# Editing a nanobody against a stress-response A/B barrel protein

The target was a stress-response A/B barrel domain-containing protein.

Target sequence: MSILHIVMFQFKPSISTTQIHNICTNMLSLSQKCLHPESQQPYVKSYGGGKDTSPEGLQGGLTHAFISEFQSEEDRTYYLQRDPAHLAFVASLDGVVEQVRVMDFESGKF

Starting nanobody, numbered sequentially along the chain: QVQLVESGGGLVQVGGSLRLSCVVSGSEFGYTTMGWYRQAPGKRREMVADIQYDGSAEYAGSVKGRFTISRDNAKKTSYLQMNNVKPEDTGVYYCRLKGWLSYWGQGTQVTVSS

Predicted starting complex, target first:
């Protein structure tokens, strides 16, 4: 059963538009850079990400969202704990993020 | 809100041992790297050790072989075991949670005396 992984950011006011663009590009690149430890093939599917355009005003300050998918809990565990590309990306966000929201779910499980 | 609370600091004799603890509350601990940093008077805060969720650890050269970092993910706690301490180990030791957001504890004093 696949797991959907949603990450939403608000960046600190001091972070330039160019930096935000670079960070977002790097976030999207994880689907290609994150390699499974056994097969050495990509294992994280990206459904993209981008800047919020919702007119409803319910973003709570968050400005960007990204959607990924894991094929298993084991893949998610490796991604979060061991994957060097993911860990390097997270480390690169030190001092950059004002707020973050993360939600994971299996489709149809309530 | 995330809070990091250090404990275990104090006075220790040269060559002695001390164990520092850091308890994390109000956040997801288990998928973030936790670190220990230190600051001596008049110096910059410097990295001492980092530990990933899986237990993989990294150390500053000045403490390799003497200090051991560990973590208990169920208790949301990181430990720094300081063995064979030296006068240059004196300083304020800070716990750090390294993730999407970066958090620091308030620090605990370690003083190495002869």
């Amino acid at each position: 059963m696949s797991i959907l992984h949603i990450v939403m950011f608000q960046f600190k006011p001091s972070i330039s538009t160019t930096q935000i663009h670079n960070i977002c590009t790097n976030m999207l690149s994880l689907s290609q850079k994150c390699l499974h430890p056994e097969s050495q093939q990509p294992y994280v599917k990206s459904y993209g990400g981008g800047k919020d355009t919702s007119p409803e005003g319910l973003q709570g300050g968050l400005t960007h969202a990204f959607i990924s998918e894991f094929q298993s809990e084991e893949d998610r565990t490796y991604y979060l704990q061991r994957d060097p590309a993911h860990l390097a990306f997270v480390a690169s966000l030190d001092g950059v993020v004002e707020q973050v929201r993360v939600m994971d779910f299996e489709s149809g499980k309530f | 809100q995330v809070q990091l609370v250090e404990s275990g600091g104090g006075l220790v004799q040269v060559g002695g041992s001390l164990r520092l603890s850091c308890v994390v509350s109000g956040s997801e601990f288990g998928y973030t790297t936790m670190g220990w940093y230190r600051q001596a008077p008049g110096k910059r805060r410097e990295m001492v050790a980092d530990i990933q969720y899986d237990g993989s650890a990294e150390y500053a050269g000045s403490v390799k072989g003497r200090f051991t970092i560990s973590r208990d993910n169920a208790k949301k706690t990181s430990y720094l075991q300081m063995n064979n301490v030296k006068p240059e180990d004196t300083g304020v030791y800070y716990c750090r949670l390294k993730g999407w957001l970066s958090y620091w504890g308030q620090g605990t004093q370690v003083t190495v005396s002869s």

Every structure and binding outcome here was computed rather than measured, and is at best a reasonable guess.

## D54E

With D54E, the binder's predicted hold on the target was essentially unchanged. The starting design could not be placed reliably on the target, whereas the variant's E54, in CDR2, lay against target R82. The longer acidic side chain may have reached the arginine more easily, but that contact brought no clear benefit. The starting design remained the reference.

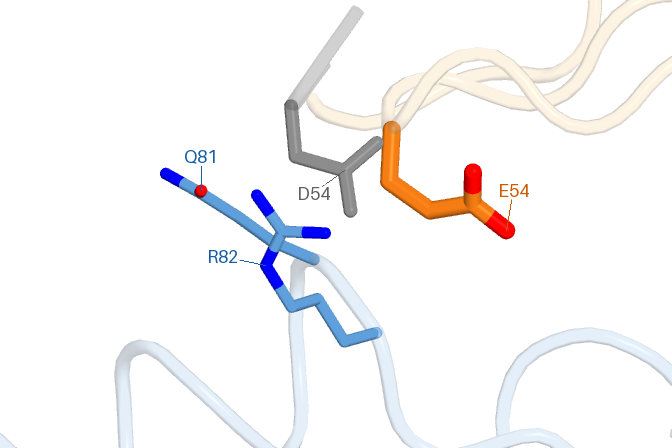
Binder edit D54E, with the old side chain in gray, the new one in orange, and target Q81 and R82 in blue. In every panel, a dashed line is a polar contact in that particular model; only those that persist from model to model count as bonds in the text.

## L101W

The binder was modified through L101W, and its predicted affinity fell. The edit replaced a CDR3 leucine with a much larger aromatic side chain. Neither design had a dependable position on the target, so no contacts could explain the loss. L101 was kept.

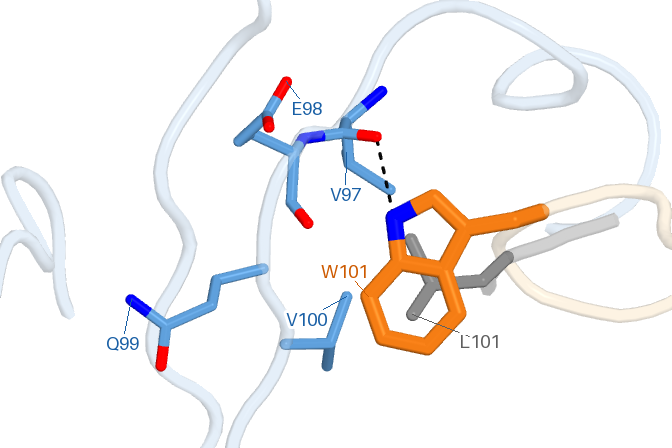
Binder edit L101W with target V97, E98, Q99 and V100.

## Y31S+G99D

Introduced together, Y31S+G99D were a setback for modelled binding. One edit removed an aromatic ring from CDR1, and the other put a charge in place of a flexible CDR3 glycine. With no trustworthy structure before or after, the cause stayed unclear, and both were dropped.

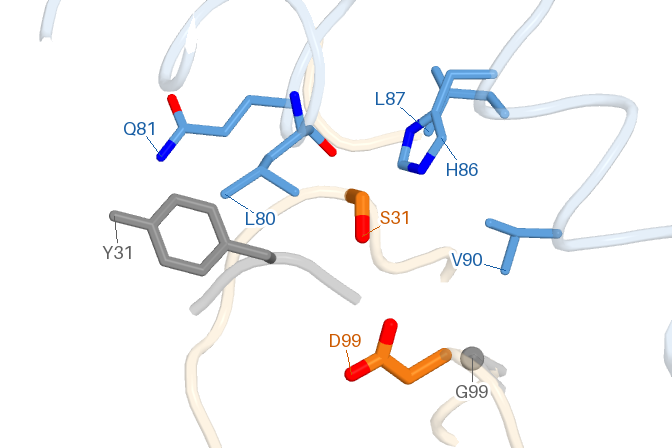
Binder edits Y31S+G99D with target L80, Q81, H86, L87 and V90.

## Y31T+Y53R

In the Y31T+Y53R variant, the computed bond with the target was weaker than in the reference. The binder gave up two tyrosines, for a small polar residue in CDR1 and a long, positively charged one in CDR2. The placement was again too uncertain to interpret, and the starting design stood.

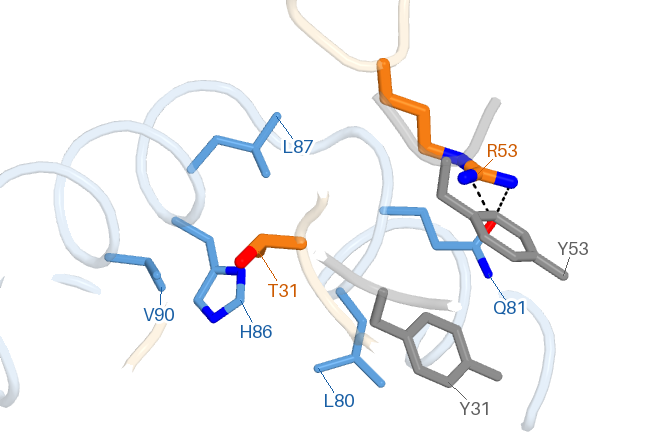
Binder edits Y31T+Y53R with target L80, Q81, H86, L87 and V90.

## D54H

D54H was flagged by the prediction as probably tighter than the reference. Where D54 had no reliably defined partners, H54 formed a hydrogen bond to the backbone of target Q81 and rested against R82, both in a helix.

Histidine offers a flat ring and can donate a hydrogen bond, which aspartate and glutamate normally cannot. Since E54 had also reached R82 without benefit, the backbone bond was a plausible source of the gain. This variant became the reference.

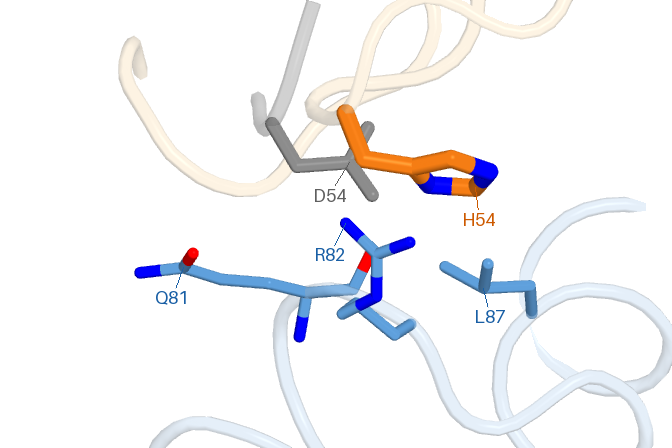
Binder edit D54H with target Q81, R82 and L87.

## Y53D+H54Y

With Y53D+H54Y, the binder's modelled grip loosened. In the reference, Y53 leaned on target Q81, while H54 bonded to that residue's backbone and met R82. The variant had no convincing placement. Disturbing two neighboring contacts may have unsettled CDR2, although neither edit could be blamed alone. Both were discarded.

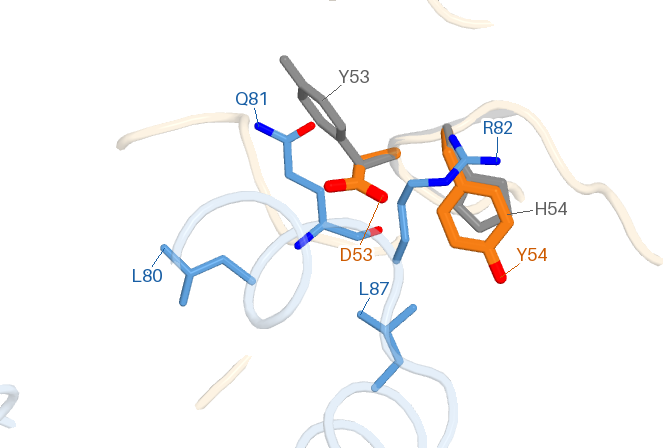
Binder edits Y53D+H54Y, overlaid on the earlier design's pose, with target L80, Q81, R82 and L87.

## R96H

When the binder was altered through R96H, its expected affinity dropped. R96, in CDR3, had formed a salt bridge with D94 in a target loop, and the variant could no longer be positioned with confidence. Histidine is shorter than arginine and mostly uncharged at neutral pH, so it was probably a poor partner for the aspartate. The reference kept R96.

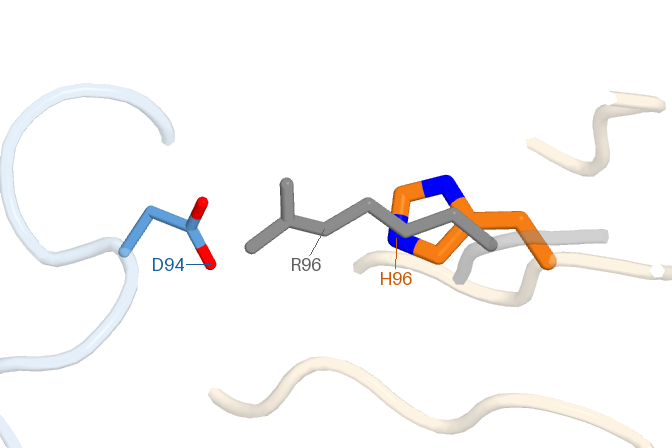
Binder edit R96H with target D94.

## Q52F+G99T

Introduced into this binder, Q52F+G99T were a large setback for predicted binding. Binder Q52 had only grazed target L87, and G99 had only grazed V90. Light contacts with hydrophobic residues can look like room for something bigger, yet this variant had no well-defined binding arrangement. Crowding or a changed loop shape may have been responsible, and neither edit was retained.

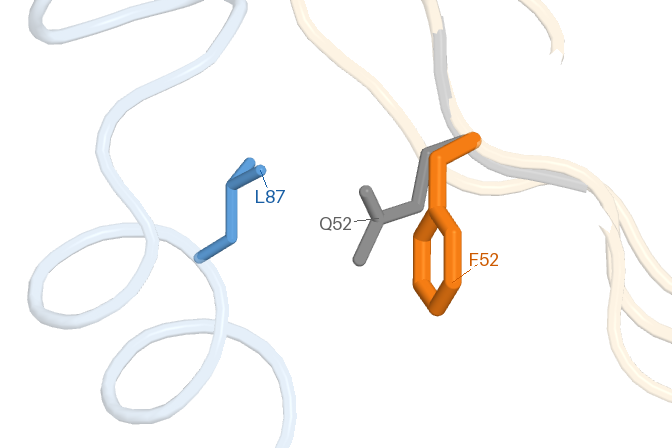
Binder edit Q52F, overlaid on the earlier design's pose, with target L87.

## Y31Q+Y53D

In the Y31Q+Y53D variant, the modelled association was far weaker than in the reference. Binder Y31 had lain against target L80 and Q81, with Y53 also against Q81. The variant's contacts could not be established. Two smaller, more polar side chains probably covered this helical surface less well, though their separate effects were unknown. The reference did not change.

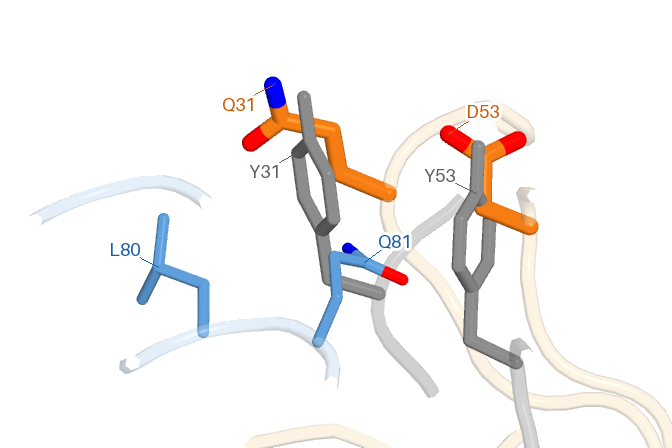
Binder edits Y31Q+Y53D with target L80 and Q81.

## L101V

L101V came out of the prediction as probably looser than the reference. Binder L101 had nestled against target V97 and V100, while the valine variant lacked a reliable placement. Tryptophan had also fared worse here, which suggested that this hydrophobic patch called for a particular size and shape. Leucine stayed.

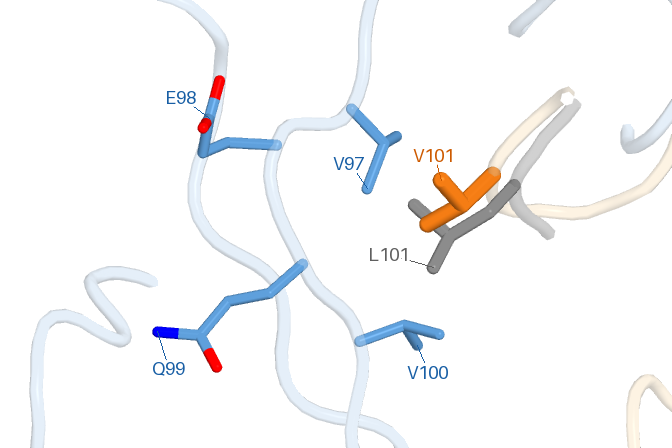
Binder edit L101V with target V97, E98, Q99 and V100.

## Y53P+R96K

With Y53P+R96K, the binder's predicted hold tightened greatly. P53 kept the tyrosine's contact with target Q81 and added L87, while K96 preserved the salt bridge to target D94. Contacts also appeared elsewhere: the backbone of binder G30 hydrogen-bonded to target Q81, binder Q52 settled against target L87, and binder W100 met target H86.

Proline restricts the backbone and presents a compact nonpolar ring, so it may have shaped CDR2 in a way that seated all three loops better. Lysine retained the positive charge suited to aspartate. This variant alone could not divide the credit, and both edits entered the new reference.

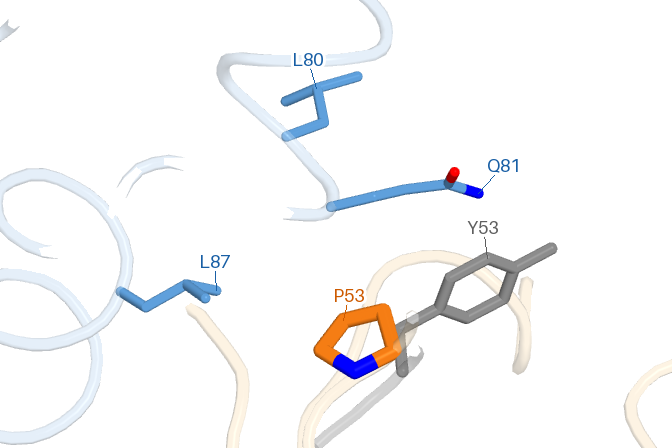
Binder edit Y53P with target L80, Q81 and L87.

## P53V

The binder was next modified through P53V, and its computed affinity fell sharply. V53 still touched target Q81 but lost L87, and binder W100 lost its contact with target H86.

Valine is nonpolar and close to proline in size, so those properties alone seemed insufficient. Because K96 was unchanged, this comparison showed that proline itself mattered in the predictions, probably through its ring shape or its restraint on the loop. P53 was kept.

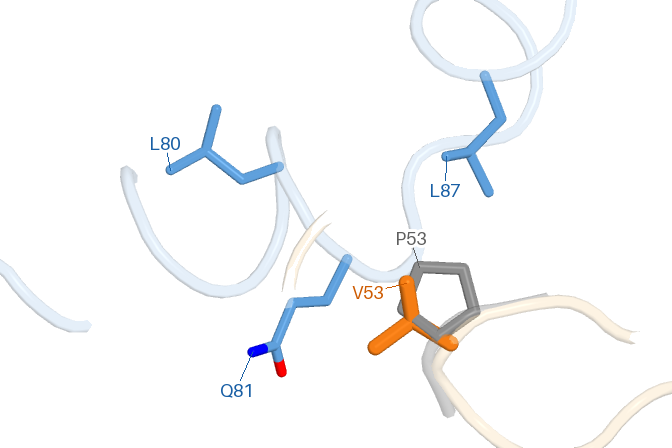
Binder edit P53V with target L80, Q81 and L87.

## Y31M+H54Y

Made together, Y31M+H54Y were a step back for predicted binding. M31 held on to target L80 but lost Q81. Y54 lay against target Q81 and R82 without histidine's backbone hydrogen bond, and the bond from binder G30 to Q81 vanished too. The loss plausibly reflected a thinner network around Q81, for which surface contact did not compensate. Neither edit went forward.

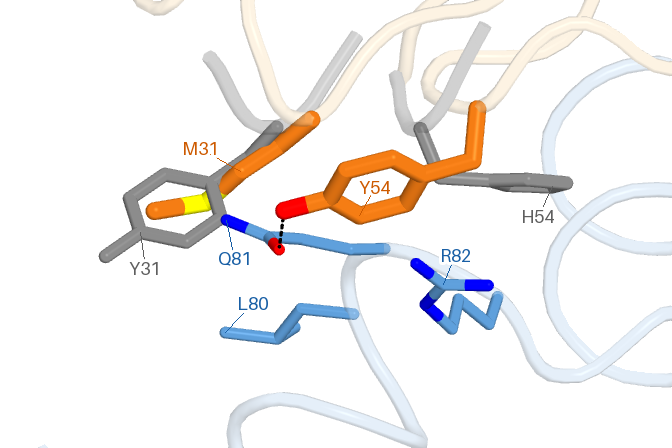
Binder edits Y31M+H54Y with target L80, Q81 and R82.

## P53Y+H54Y

In the P53Y+H54Y variant, binding was predicted to be much weaker than in the reference. P53 and H54 had together engaged target Q81, R82 and L87, whereas the variant found no dependable orientation. The result fitted the apparent value of proline's rigidity and histidine's hydrogen bond, without separating the two. The reference stood.

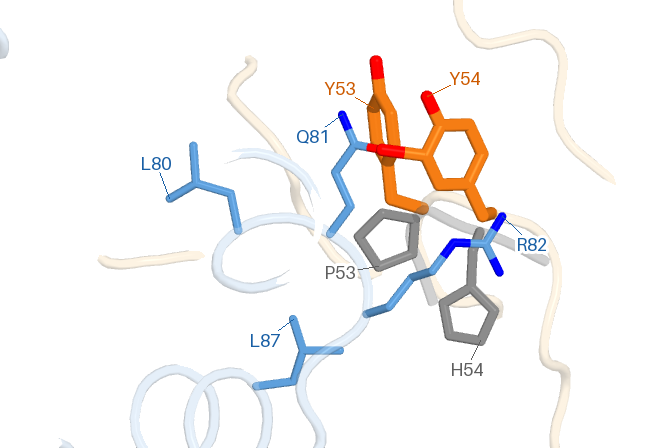
Binder edits P53Y+H54Y, overlaid on the earlier design's pose, with target L80, Q81, R82 and L87.

## G99I

G99I was flagged in the modelling as probably far looser than the reference. Despite its bulk, I99 merely brushed target V90, as glycine had. Binder K98 gained a contact with target D94, while binder Q52 lost its contact with target L87.

These modest shifts did not readily explain so large a drop. Glycine can adopt backbone angles that a branched residue cannot, and CDR3 may have depended on that freedom. G99 stayed.

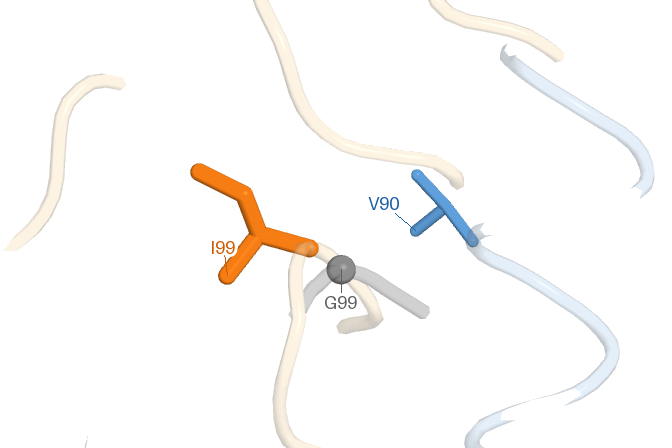
Binder edit G99I with target V90.

## Y31G+L101Y

With Y31G+L101Y, the binder's expected hold loosened greatly. Y31 had covered target L80 and Q81, and L101 had fitted against target V97 and V100, but the variant could not be placed with any certainty. Removing a side chain at one patch and enlarging one at the other could each have spoiled the fit. Both edits were dropped.

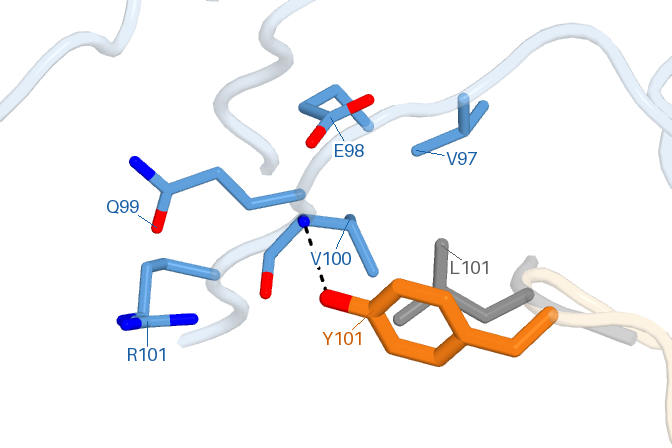
Binder edit L101Y with target V97, E98, Q99, V100 and R101.

## G30N+K98R

The binder was modified through G30N+K98R, and its predicted affinity rose. In CDR1, N30 kept the hydrogen bond to target Q81 that glycine had made through its backbone. In CDR3, K98 had only skimmed target V90, whereas R98 lay against A91 and D94.

Arginine's broad, positively charged end may have suited the surface beside the aspartate, although no new salt bridge was seen. The visible change was at position 98, but neither edit was tried alone. Both were carried forward.

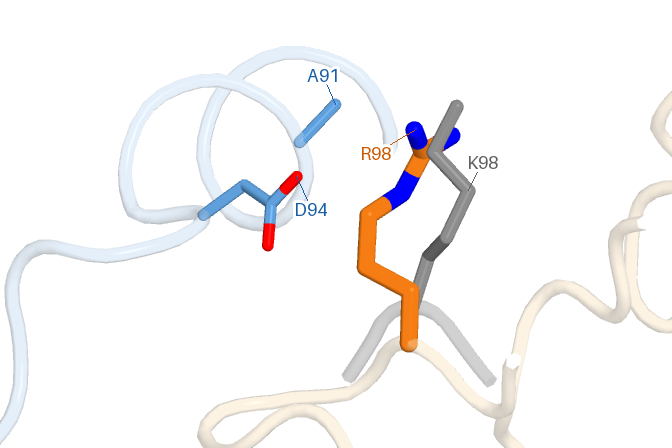
Binder edit K98R with target A91 and D94.

## The final design

The best design overall carried G30N+Y53P+D54H+R96K+K98R. It was predicted to bind far better than the starting nanobody, with moderate confidence in the modelled interface.

Final sequence: QVQLVESGGGLVQVGGSLRLSCVVSGSEFNYTTMGWYRQAPGKRREMVADIQPHGSAEYAGSVKGRFTISRDNAKKTSYLQMNNVKPEDTGVYYCKLRGWLSYWGQGTQVTVSS

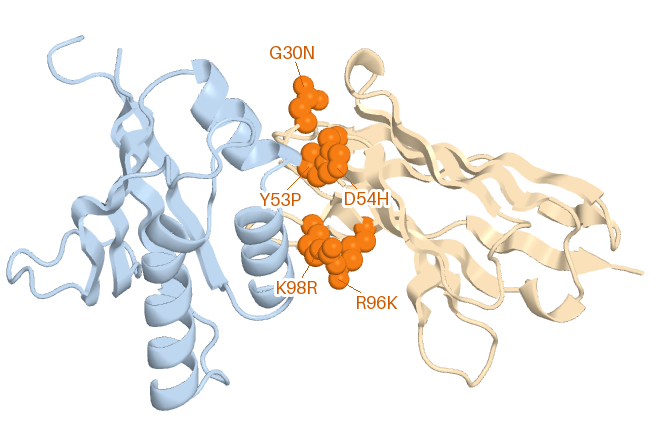
The whole final complex, with the target in pale blue, the binder in pale orange, and side chains that differ from the start as orange spheres.

## What this target wants from a binder

Along the helical target surface formed by L80, Q81, R82 and L87, the predictions favored close packing combined with hydrogen bonds. The binder supplied these through an aromatic Y31, a rigid P53 and a hydrogen-bonding H54, supported by Q52 and the backbone of residue 30. Single edits gave the clearest support to proline and histidine.

Around target D94, the predictions favored long, positively charged side chains. Lysine or arginine at binder position 96 made the salt bridge, R98 lay alongside, and binder S102 added a hydrogen bond.

The main hydrophobic contact came from binder W100, which sat among target V7, F9, M27, H86, F89, V90, L93 and V100. It was never edited, so the case for a large aromatic anchor rested on the modelled structure alone. On either side of it, the predictions favored a flexible glycine at 99 and a medium-sized leucine at 101.

The changes to avoid, by these predictions, were added bulk at binder position 99, a larger or smaller residue at 101, loss of the positive charge at 96, and replacement of P53. Every variant that replaced Y31, Q52 or H54 also fared worse, although those edits always came paired with another, which left their individual costs uncertain.